# Heavy-chain replacements in an antibody Fv against an EthD family reductase

The binder covered a surface of an EthD family reductase from Chloroflexota where helices lie against strands. Methionine, leucine and isoleucine side chains formed a hydrophobic patch there, bordered by asparagine, glutamine and lysine.

Target sequence: MKLVALYKKPADPEAFEKRYFEGHAPLMEQVPGLQEMKITRFKRTLAGEGFYMMVEMDFGDKETFNAAMQSQEMAAAGKDVNEFAADILTLMIAK

Starting Fv: VH: EVQLVQSGAEVKKPGESLKISCKGSGYVFPLYNIGWVRQMPGKGLEWMGVILLFISDIRYSPSFQGQVTISADKSISTAYLQWSSLKASDTAMYYCAREGGGDDDDDDPEDEEVWGKGTTVTVSS VL: QSVLTQPPSASGTPGQRVTISCSGSSSFSGGALFYWYQQLPGTAPKLFIYRDSNRPSGVPDRFSGSKSGTSASLAISGLRSEDEADYYCAALDPSTYTMVFGTGTKVTVL

The two are predicted to dock like this:
């Protein structure tokens, strides 16, 4: 099971990237059971709503995912992302 | 089994503070949003607001913004509704509800919408 | 301010079809999702229709929802005495996660 974050284009992409990789990503890496964090940046929108960056956070099985989602570390990461990206974030659970 | 357990009935005087609770069990609490609904005696349902628990973000109905505070403590799987100074017009039943989490064809019973049984609040001199 | 207006009451005899309207104001244009709730006396509301026309598990298929523009409709076919309750529509703005309830309809089975 994966947690997926989609970010619209931030007002200041350079500041967003610094805040994300220097502040937020270290908090996510502390979340128990996180197996992989894959980052995709988008070049061009062909149709529909455009996005700037996608982050896929893989936790493996459902039990590991559920334990991670209840952790204090995940709560801290969730609060942190709300502080700098709430207006551009779409957050989804993938199968 | 997915449940929302609300705190017991309250009898208060105008001007007193109050905090009522809604405890979620049987599911992963931060993954589902909790909404609050007021029903005054003999009246219809009124949507008050919602907490987006995963990111701790709160959205209020315009009629209730500044009138109540919605909050949560994820460590004990509990959402709260709070007044700093109650009025007689706050006399009502208050429900919490957990949103459904799945698609139209989702077979997971954990994804069904769930309501608490309500907390009766009576505010009288 | 958004308003959802329902008739205050509706009635029918067992086996009849009853339809409840839910009329939105112009502020509901553009993508609101409609929900319907049944409330039996002394109990919490129960979700009967979500996202315009879908039924949760355990809701009989004689309950159907539809949407037209800023308005929604609940139909109860094969009316039964157990359907006597208050019914509320609601509209969700999915962009803001804000919701509004309709004024409510009391259904009486004659």
């Amino acid at each position: 099971m994966k947690l997926v974050a989609l970010y619209k284009k931030p007002a200041d992409p350079e500041a967003f990237e610094k805040r994300y990789f220097e502040g937020h990503a270290p908090l996510m890496e502390q979340v128990p059971g996180l197996q992989e964090m894959k980052i995709t940046r988008f070049k061009r929108t062909l149709a529909g709503e455009g996005f700037y960056m996608m982050v896929e956070m893989d936790f493996g099985d459902k039990e590991t995912f559920n334990a991670a989602m209840q952790s204090q570390e995940m709560a801290a990461a969730g609060k942190d992302v709300n502080e700098f990206a709430a207006d551009i974030l779409t957050l989804m659970i993938a199968k | 089994e997915v449940q929302l357990v609300q705190s017991g009935a309250e009898v208060k005087k105008p001007g007193e503070s109050l905090k009522i609770s809604c405890k979620g069990s049987g599911y992963v609490f931060p993954l589902y949003n909790i909404g609050w609904v007021r029903q005054m005696p003999g009246k219809g349902l009124e949507w008050m607001g919602v907490i987006l628990l995963f990111i701790s973000d709160i959205r209020y109905s315009p009629s209730f913004q500044g009138q109540v505070t919605i909050s949560a403590d994820k460590s004990i799987s509990t959402a709260y509704l709070q007044w700093s100074s109650l009025k007689a017009s706050d006399t009502a039943m208050y429900y919490c509800a957990r949103e459904g989490g799945g698609d139209d064809d989702d077979d997971d019973p954990e994804d069904e919408e769930v309501w608490g049984k309500g907390t009766t609040v009576t505010v009288s001199s | 301010q958004s308003v959802l207006t329902q008739p205050p009451s509706a009635s029918g005899t067992p086996g009849q079809r009853v339809t409840i309207s839910c009329s939105g104001s112009s502020s509901f244009s553009g993508g609101a999702l409609f929900y319907w709730y049944q409330q039996l006396p002394g109990t919490a509301p129960k979700l009967f229709i979500y996202r315009d026309s879908n039924r949760p598990s355990g809701v009989p298929d004689r309950f159907s929802g539809s949407k037209s523009g800023t308005s929604a409709s609940l139909a109860i076919s094969g009316l039964r005495s157990e359907d006597e309750a208050d019914y509320y529509c609601a509209a969700l703005d999915p962009s803001t996660y804000t919701m509004v309830f309709g004024t409510g309809t009391k259904v009486t089975v004659l």

All structures were predicted, and every effect on binding described here was computed rather than measured. HC and LC denote the binder's heavy and light chains, each numbered sequentially rather than by an antibody scheme. Residues without a chain label belong to the target.

In the starting design, the first baseline, CDR-H1 placed HC V28 against N66 and Q70, and HC L31 against M69 and I93. In CDR-H2, HC F54 lay among L3, M69, M74 and L91, while HC I55 and HC D57 touched N82, the former adding a backbone hydrogen bond. HC D108 in CDR-H3 formed a salt bridge with K62. No LC residue featured in the interface.

## Step 1: HC L31I/D57N

HC L31I/D57N ranked better and became the baseline. HC I31 kept the leucine's contacts with M69 and I93, while HC N57 stayed against N82 and added a hydrogen bond to it. Elsewhere, HC P30 met Q70, HC D104 paired with K95, and the HC D108 bridge to K62 disappeared. An amide, able to both donate and accept hydrogen bonds, may have suited N82 better than a carboxylate, but neither replacement was tested alone.

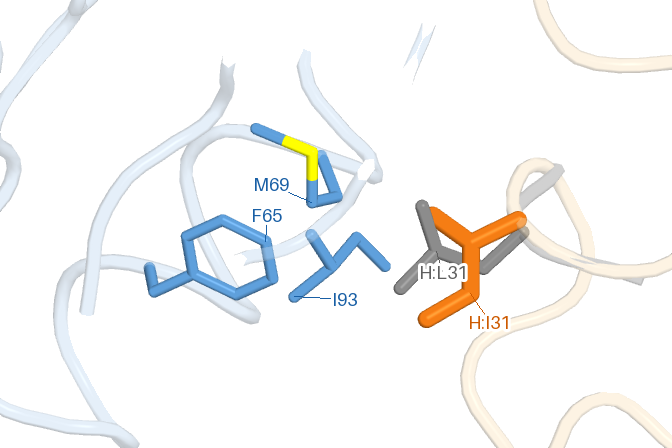
HC L31I is shown with the old side chain in gray, the new one in orange, and target residues F65, M69 and I93 in blue. Each close-up shows one of several predicted models, with close polar atoms joined by dashes; the discussion ignores those that don't recur across predictions.

## Step 2: HC I31F/N57S

HC I31F/N57S ranked far worse. The variant could not be placed reliably on the target, leaving its contacts unknown. A phenyl ring may have been too bulky beside M69 and I93, and serine may have been too short for the hydrogen bond to N82.

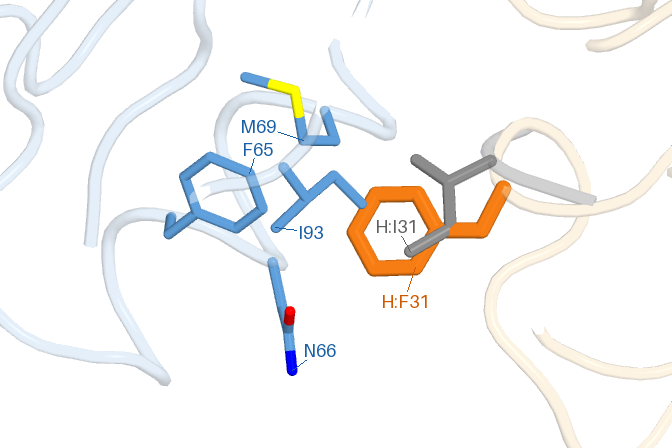
HC I31F is shown beside F65, N66, M69 and I93.

## Step 3: HC P30Y/D104E

By the model, HC P30Y/D104E was much less likely to bind. HC P30 had rested on Q70 and HC D104 had paired with K95, but no dependable complex emerged for the variant. Since glutamate preserved the charge, exchanging rigid proline for a large ring was a plausible, unproven cause.

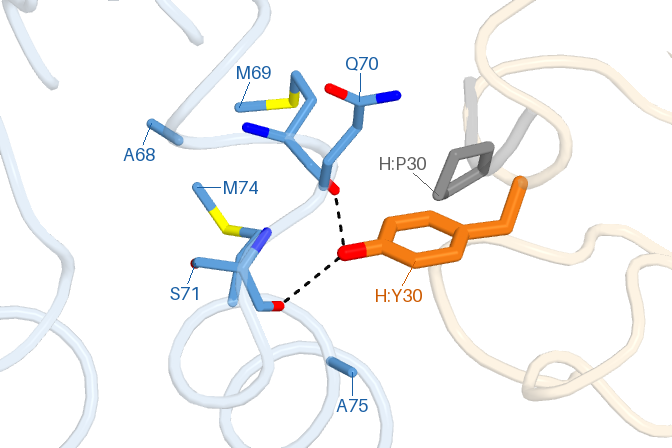
HC P30Y appears with nearby target residues, including M69, Q70 and M74.

## Step 4: HC V28T/I31L

With HC V28T/I31L, the design ranked worse. The more polar HC T28 retained Q70 but lost N66, and HC L31 touched M69 and I93 as isoleucine had. The HC D104 bridge to K95 also vanished. A preference for isoleucine would fit both this result and step 1, although the lost N66 contact could equally have been responsible.

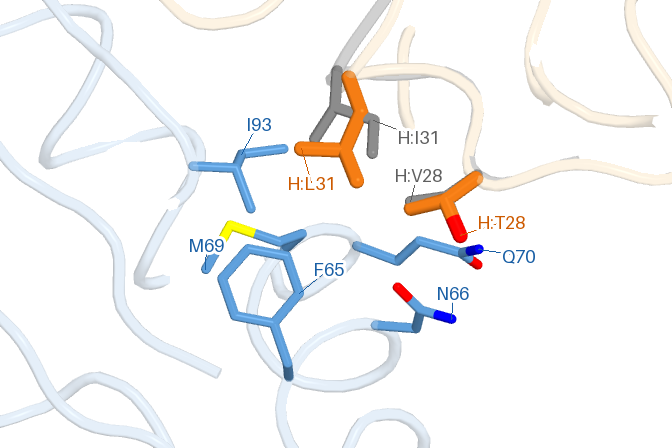
HC V28T/I31L is shown with F65, N66, M69, Q70 and I93.

## Step 5: HC I55S/S56D

HC I55S/S56D ranked far below the baseline, and its binding geometry was uncertain. HC I55 had lain against G78 and N82, with a backbone hydrogen bond to the latter, while HC S56 had only grazed N82. Removing hydrophobic bulk from this helix, or putting a charge beside it, may have been costly.

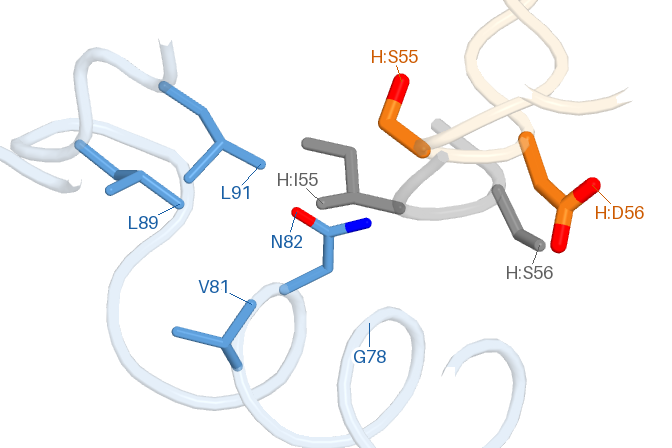
HC I55S/S56D appears with G78, V81, N82, L89 and L91.

## Step 6: HC P30F/N57D

Predicted binding became much less likely with HC P30F/N57D, and no reliable arrangement was found. The replacements removed the proline at Q70 and the amide bonded to N82. Aspartate had been compatible with a defined interface in the starting design, so suspicion again fell on an aromatic ring at HC 30.

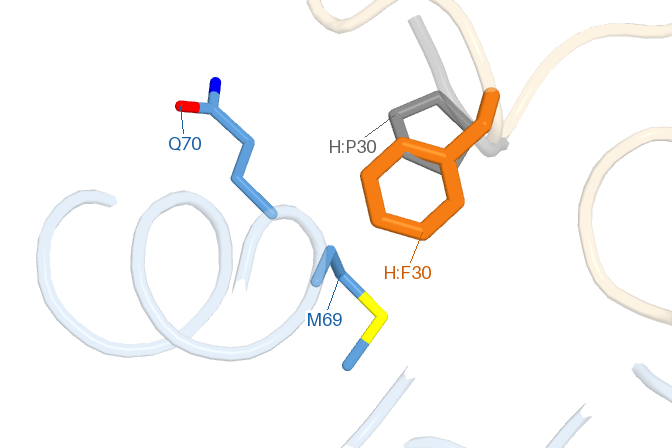
HC P30F is shown beside M69 and Q70.

## Step 7: HC N57L/D104V

HC N57L/D104V ranked better and was carried forward. Both positions gave up contacts: HC L57 only brushed N82, and HC V104 had no stable partner. Their neighbors took over, as HC S56 gained a backbone hydrogen bond to N82 and HC D105 bridged to K95. HC I55 stopped packing against N82 and now lay on G78 and V81. The benefit may therefore have come from how the loops settled, though it could not be assigned to either replacement.

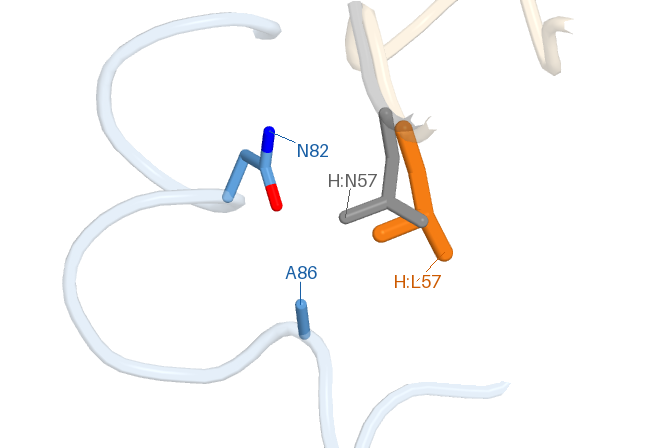
HC N57L appears with N82 and A86.

## Step 8: HC F54N

HC F54N ranked far worse than the new baseline and gave no trustworthy pose. Phenylalanine had occupied the pocket of L3, M69, M74 and L91. A small polar amide probably filled it poorly and found no hydrogen-bond partner to compensate for leaving water.

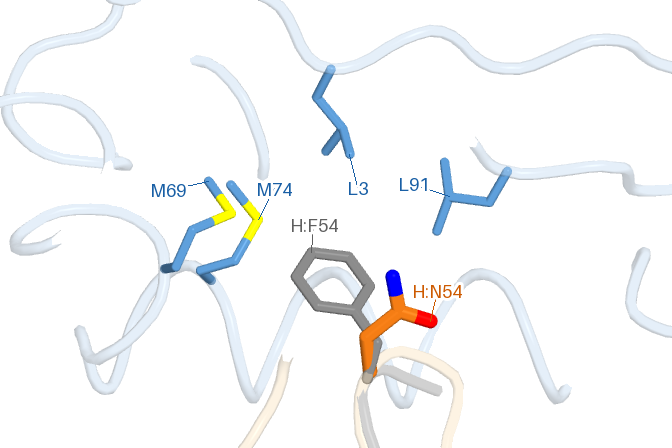
HC F54N is laid onto the earlier design's pose, beside L3, M69, M74 and L91.

## Step 9: HC I55G/E110Q

The model judged HC I55G/E110Q much less likely to bind and could not position it with confidence. Glycine removed the side chain covering G78 and V81 and probably loosened the backbone bonded to N82. Glutamine removed the charge with which HC E110 had paired with K62. Either loss could have contributed.

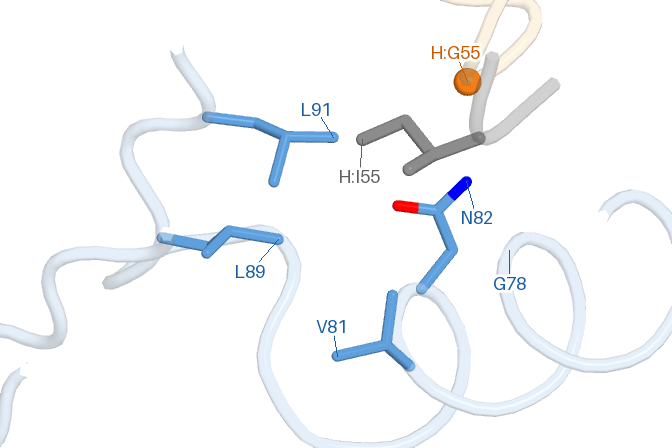
HC I55G is shown with G78, V81, N82, L89 and L91.

## Step 10: HC F54Y

HC F54Y ranked far worse, with no well-defined complex. Tyrosine added only a hydroxyl to the ring among L3, M69, M74 and L91. Together with step 8, this suggested a pocket intolerant of polar groups, and perhaps of extra length.

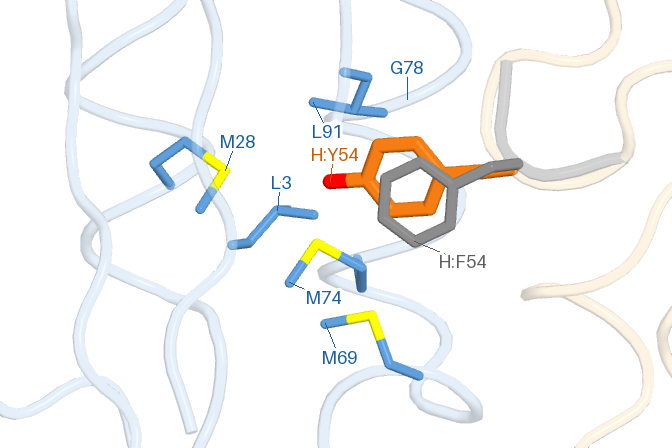
HC F54Y appears among L3, M28, M69, M74, G78 and L91.

## Step 11: HC L57R

A far worse ranking followed HC L57R. Whereas leucine had skimmed N82, arginine reached A86. HC I55 regained its packing against N82, but HC S56 lost its backbone hydrogen bond. The long, charged side chain apparently gained its contact at the expense of a more favorable loop arrangement.

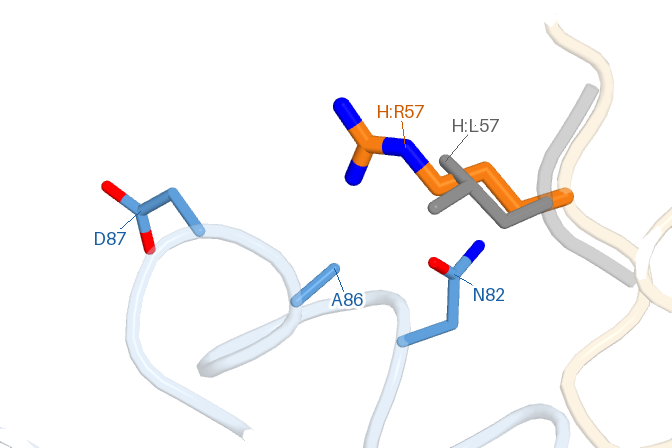
HC L57R is shown beside N82, A86 and D87.

## Step 12: HC I55V

HC I55V left the design much less likely to bind, by the model. Valine kept the backbone hydrogen bond to N82 but leaned on that residue instead of G78 and V81. The HC S56 hydrogen bond was lost, and K95 switched from HC D105 to HC D106. Isoleucine's extra carbon seemed to help seat the loop on the helix.

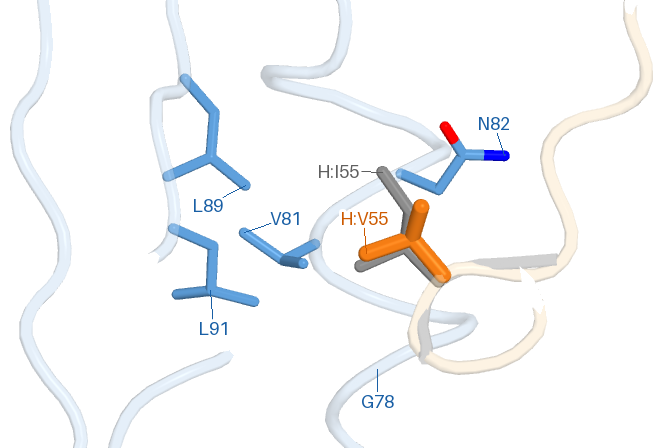
HC I55V appears with G78, V81, N82, L89 and L91.

## Step 13: HC S56A/L57F

HC S56A/L57F ranked far worse. Both new residues made only marginal contact with N82, and the HC 56 backbone hydrogen bond disappeared along with the HC D105 bridge to K95. Because alanine has the same backbone groups as serine, the lost bond suggested a loop shift, which either replacement could have caused.

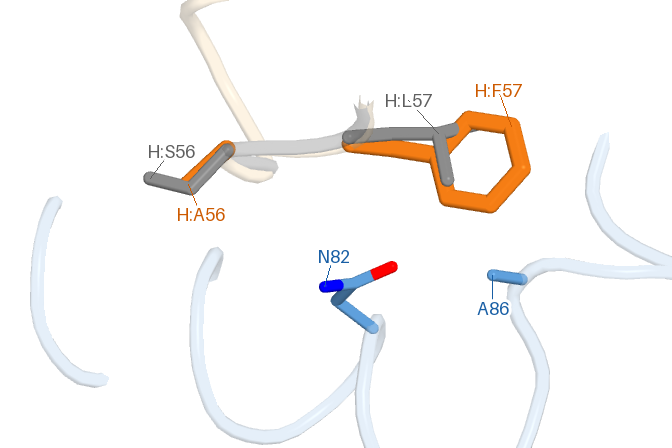
HC S56A/L57F is shown beside N82 and A86.

## Step 14: HC I55V/L57Q

The HC I55V/L57Q variant ranked far below the baseline. HC Q57 formed a hydrogen bond to N82 that leucine could not, but the changes seen with valine alone recurred. Packing on G78 and V81 and the HC S56 bond were lost, and K95 moved to HC D106. The added hydrogen bond evidently did not compensate.

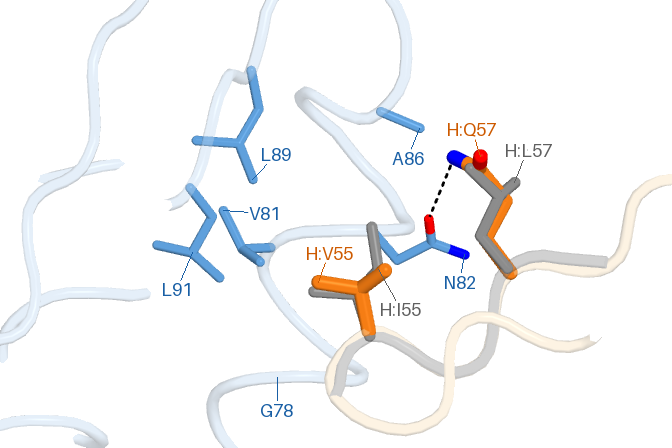
HC I55V/L57Q appears with target residues including G78, V81, N82 and A86.

## Step 15: HC L57S/P109D

HC L57S/P109D was predicted to be less likely to bind. Serine, like leucine, scarcely met N82, and HC 109 had no lasting target contact before or after. The effect appeared indirect: HC I55 traded V81 for N82, and both the HC S56 hydrogen bond and the HC D105 salt bridge were lost.

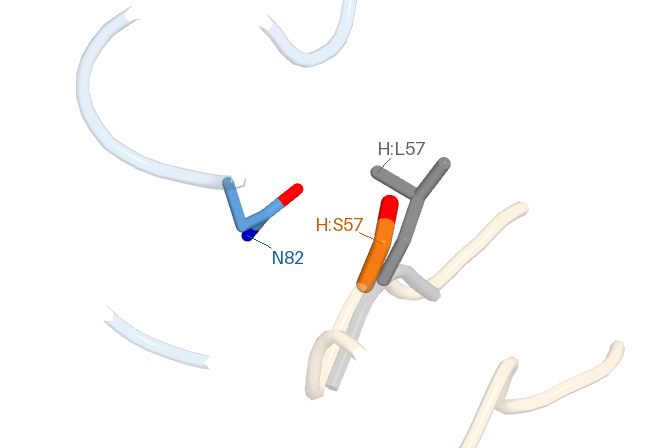
HC L57S is shown beside N82.

## Step 16: HC F54L

HC F54L ranked better and became the baseline. Leucine touched L3, M69, M74 and L91 just as phenylalanine had, so the contacts did not explain the gain. A smaller, still nonpolar side chain may have fitted more comfortably, consistent with the poor results for asparagine and tyrosine.

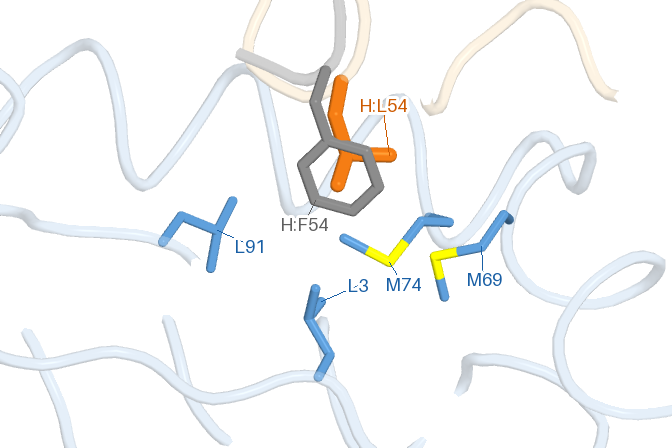
HC F54L appears among L3, M69, M74 and L91.

## Final design: HC L31I/F54L/D57L/D104V

The best design came from steps 1, 7 and 16. It ranked far better than the start and had a confidently predicted interface.

Final Fv: VH: EVQLVQSGAEVKKPGESLKISCKGSGYVFPIYNIGWVRQMPGKGLEWMGVILLLISLIRYSPSFQGQVTISADKSISTAYLQWSSLKASDTAMYYCAREGGGDVDDDDPEDEEVWGKGTTVTVSS VL: QSVLTQPPSASGTPGQRVTISCSGSSSFSGGALFYWYQQLPGTAPKLFIYRDSNRPSGVPDRFSGSKSGTSASLAISGLRSEDEADYYCAALDPSTYTMVFGTGTKVTVL

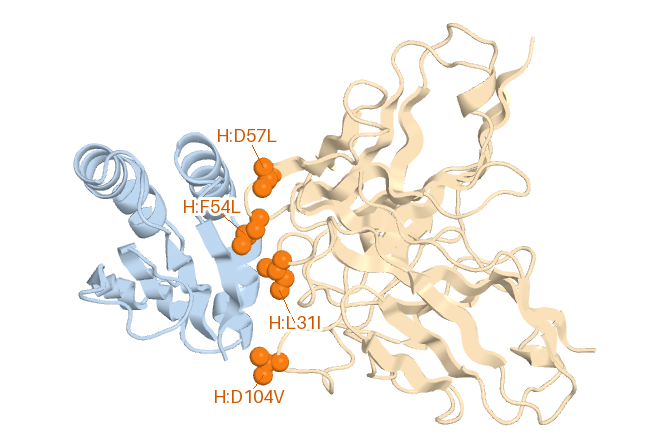
The final complex is shown with the target in pale blue, the binder in pale orange, and side chains that differ from the start as orange spheres.

## What the predictions favored

The predictions favored aliphatic side chains at the center of the interface: HC L54 among L3, M69, M74 and L91, HC I55 on G78 and V81, and, less certainly, HC I31 on M69 and I93. N82 was best engaged through backbone hydrogen bonds from HC I55 and HC S56, an arrangement seen only with leucine at HC 57. At the rim, HC V28 and HC P30 together covered N66 and Q70, while acidic HC D105 and HC E110 paired with K95 and K62, respectively.

Single replacements argued against polar groups at HC 54, shortening HC I55, and arginine at HC 57. Aromatic rings at HC 30, 31 and 57 also accompanied large predicted losses, although only in paired replacements. Overall, the model preferred a close nonpolar fit and a well-seated CDR-H2 backbone to additional side-chain contacts at the edge.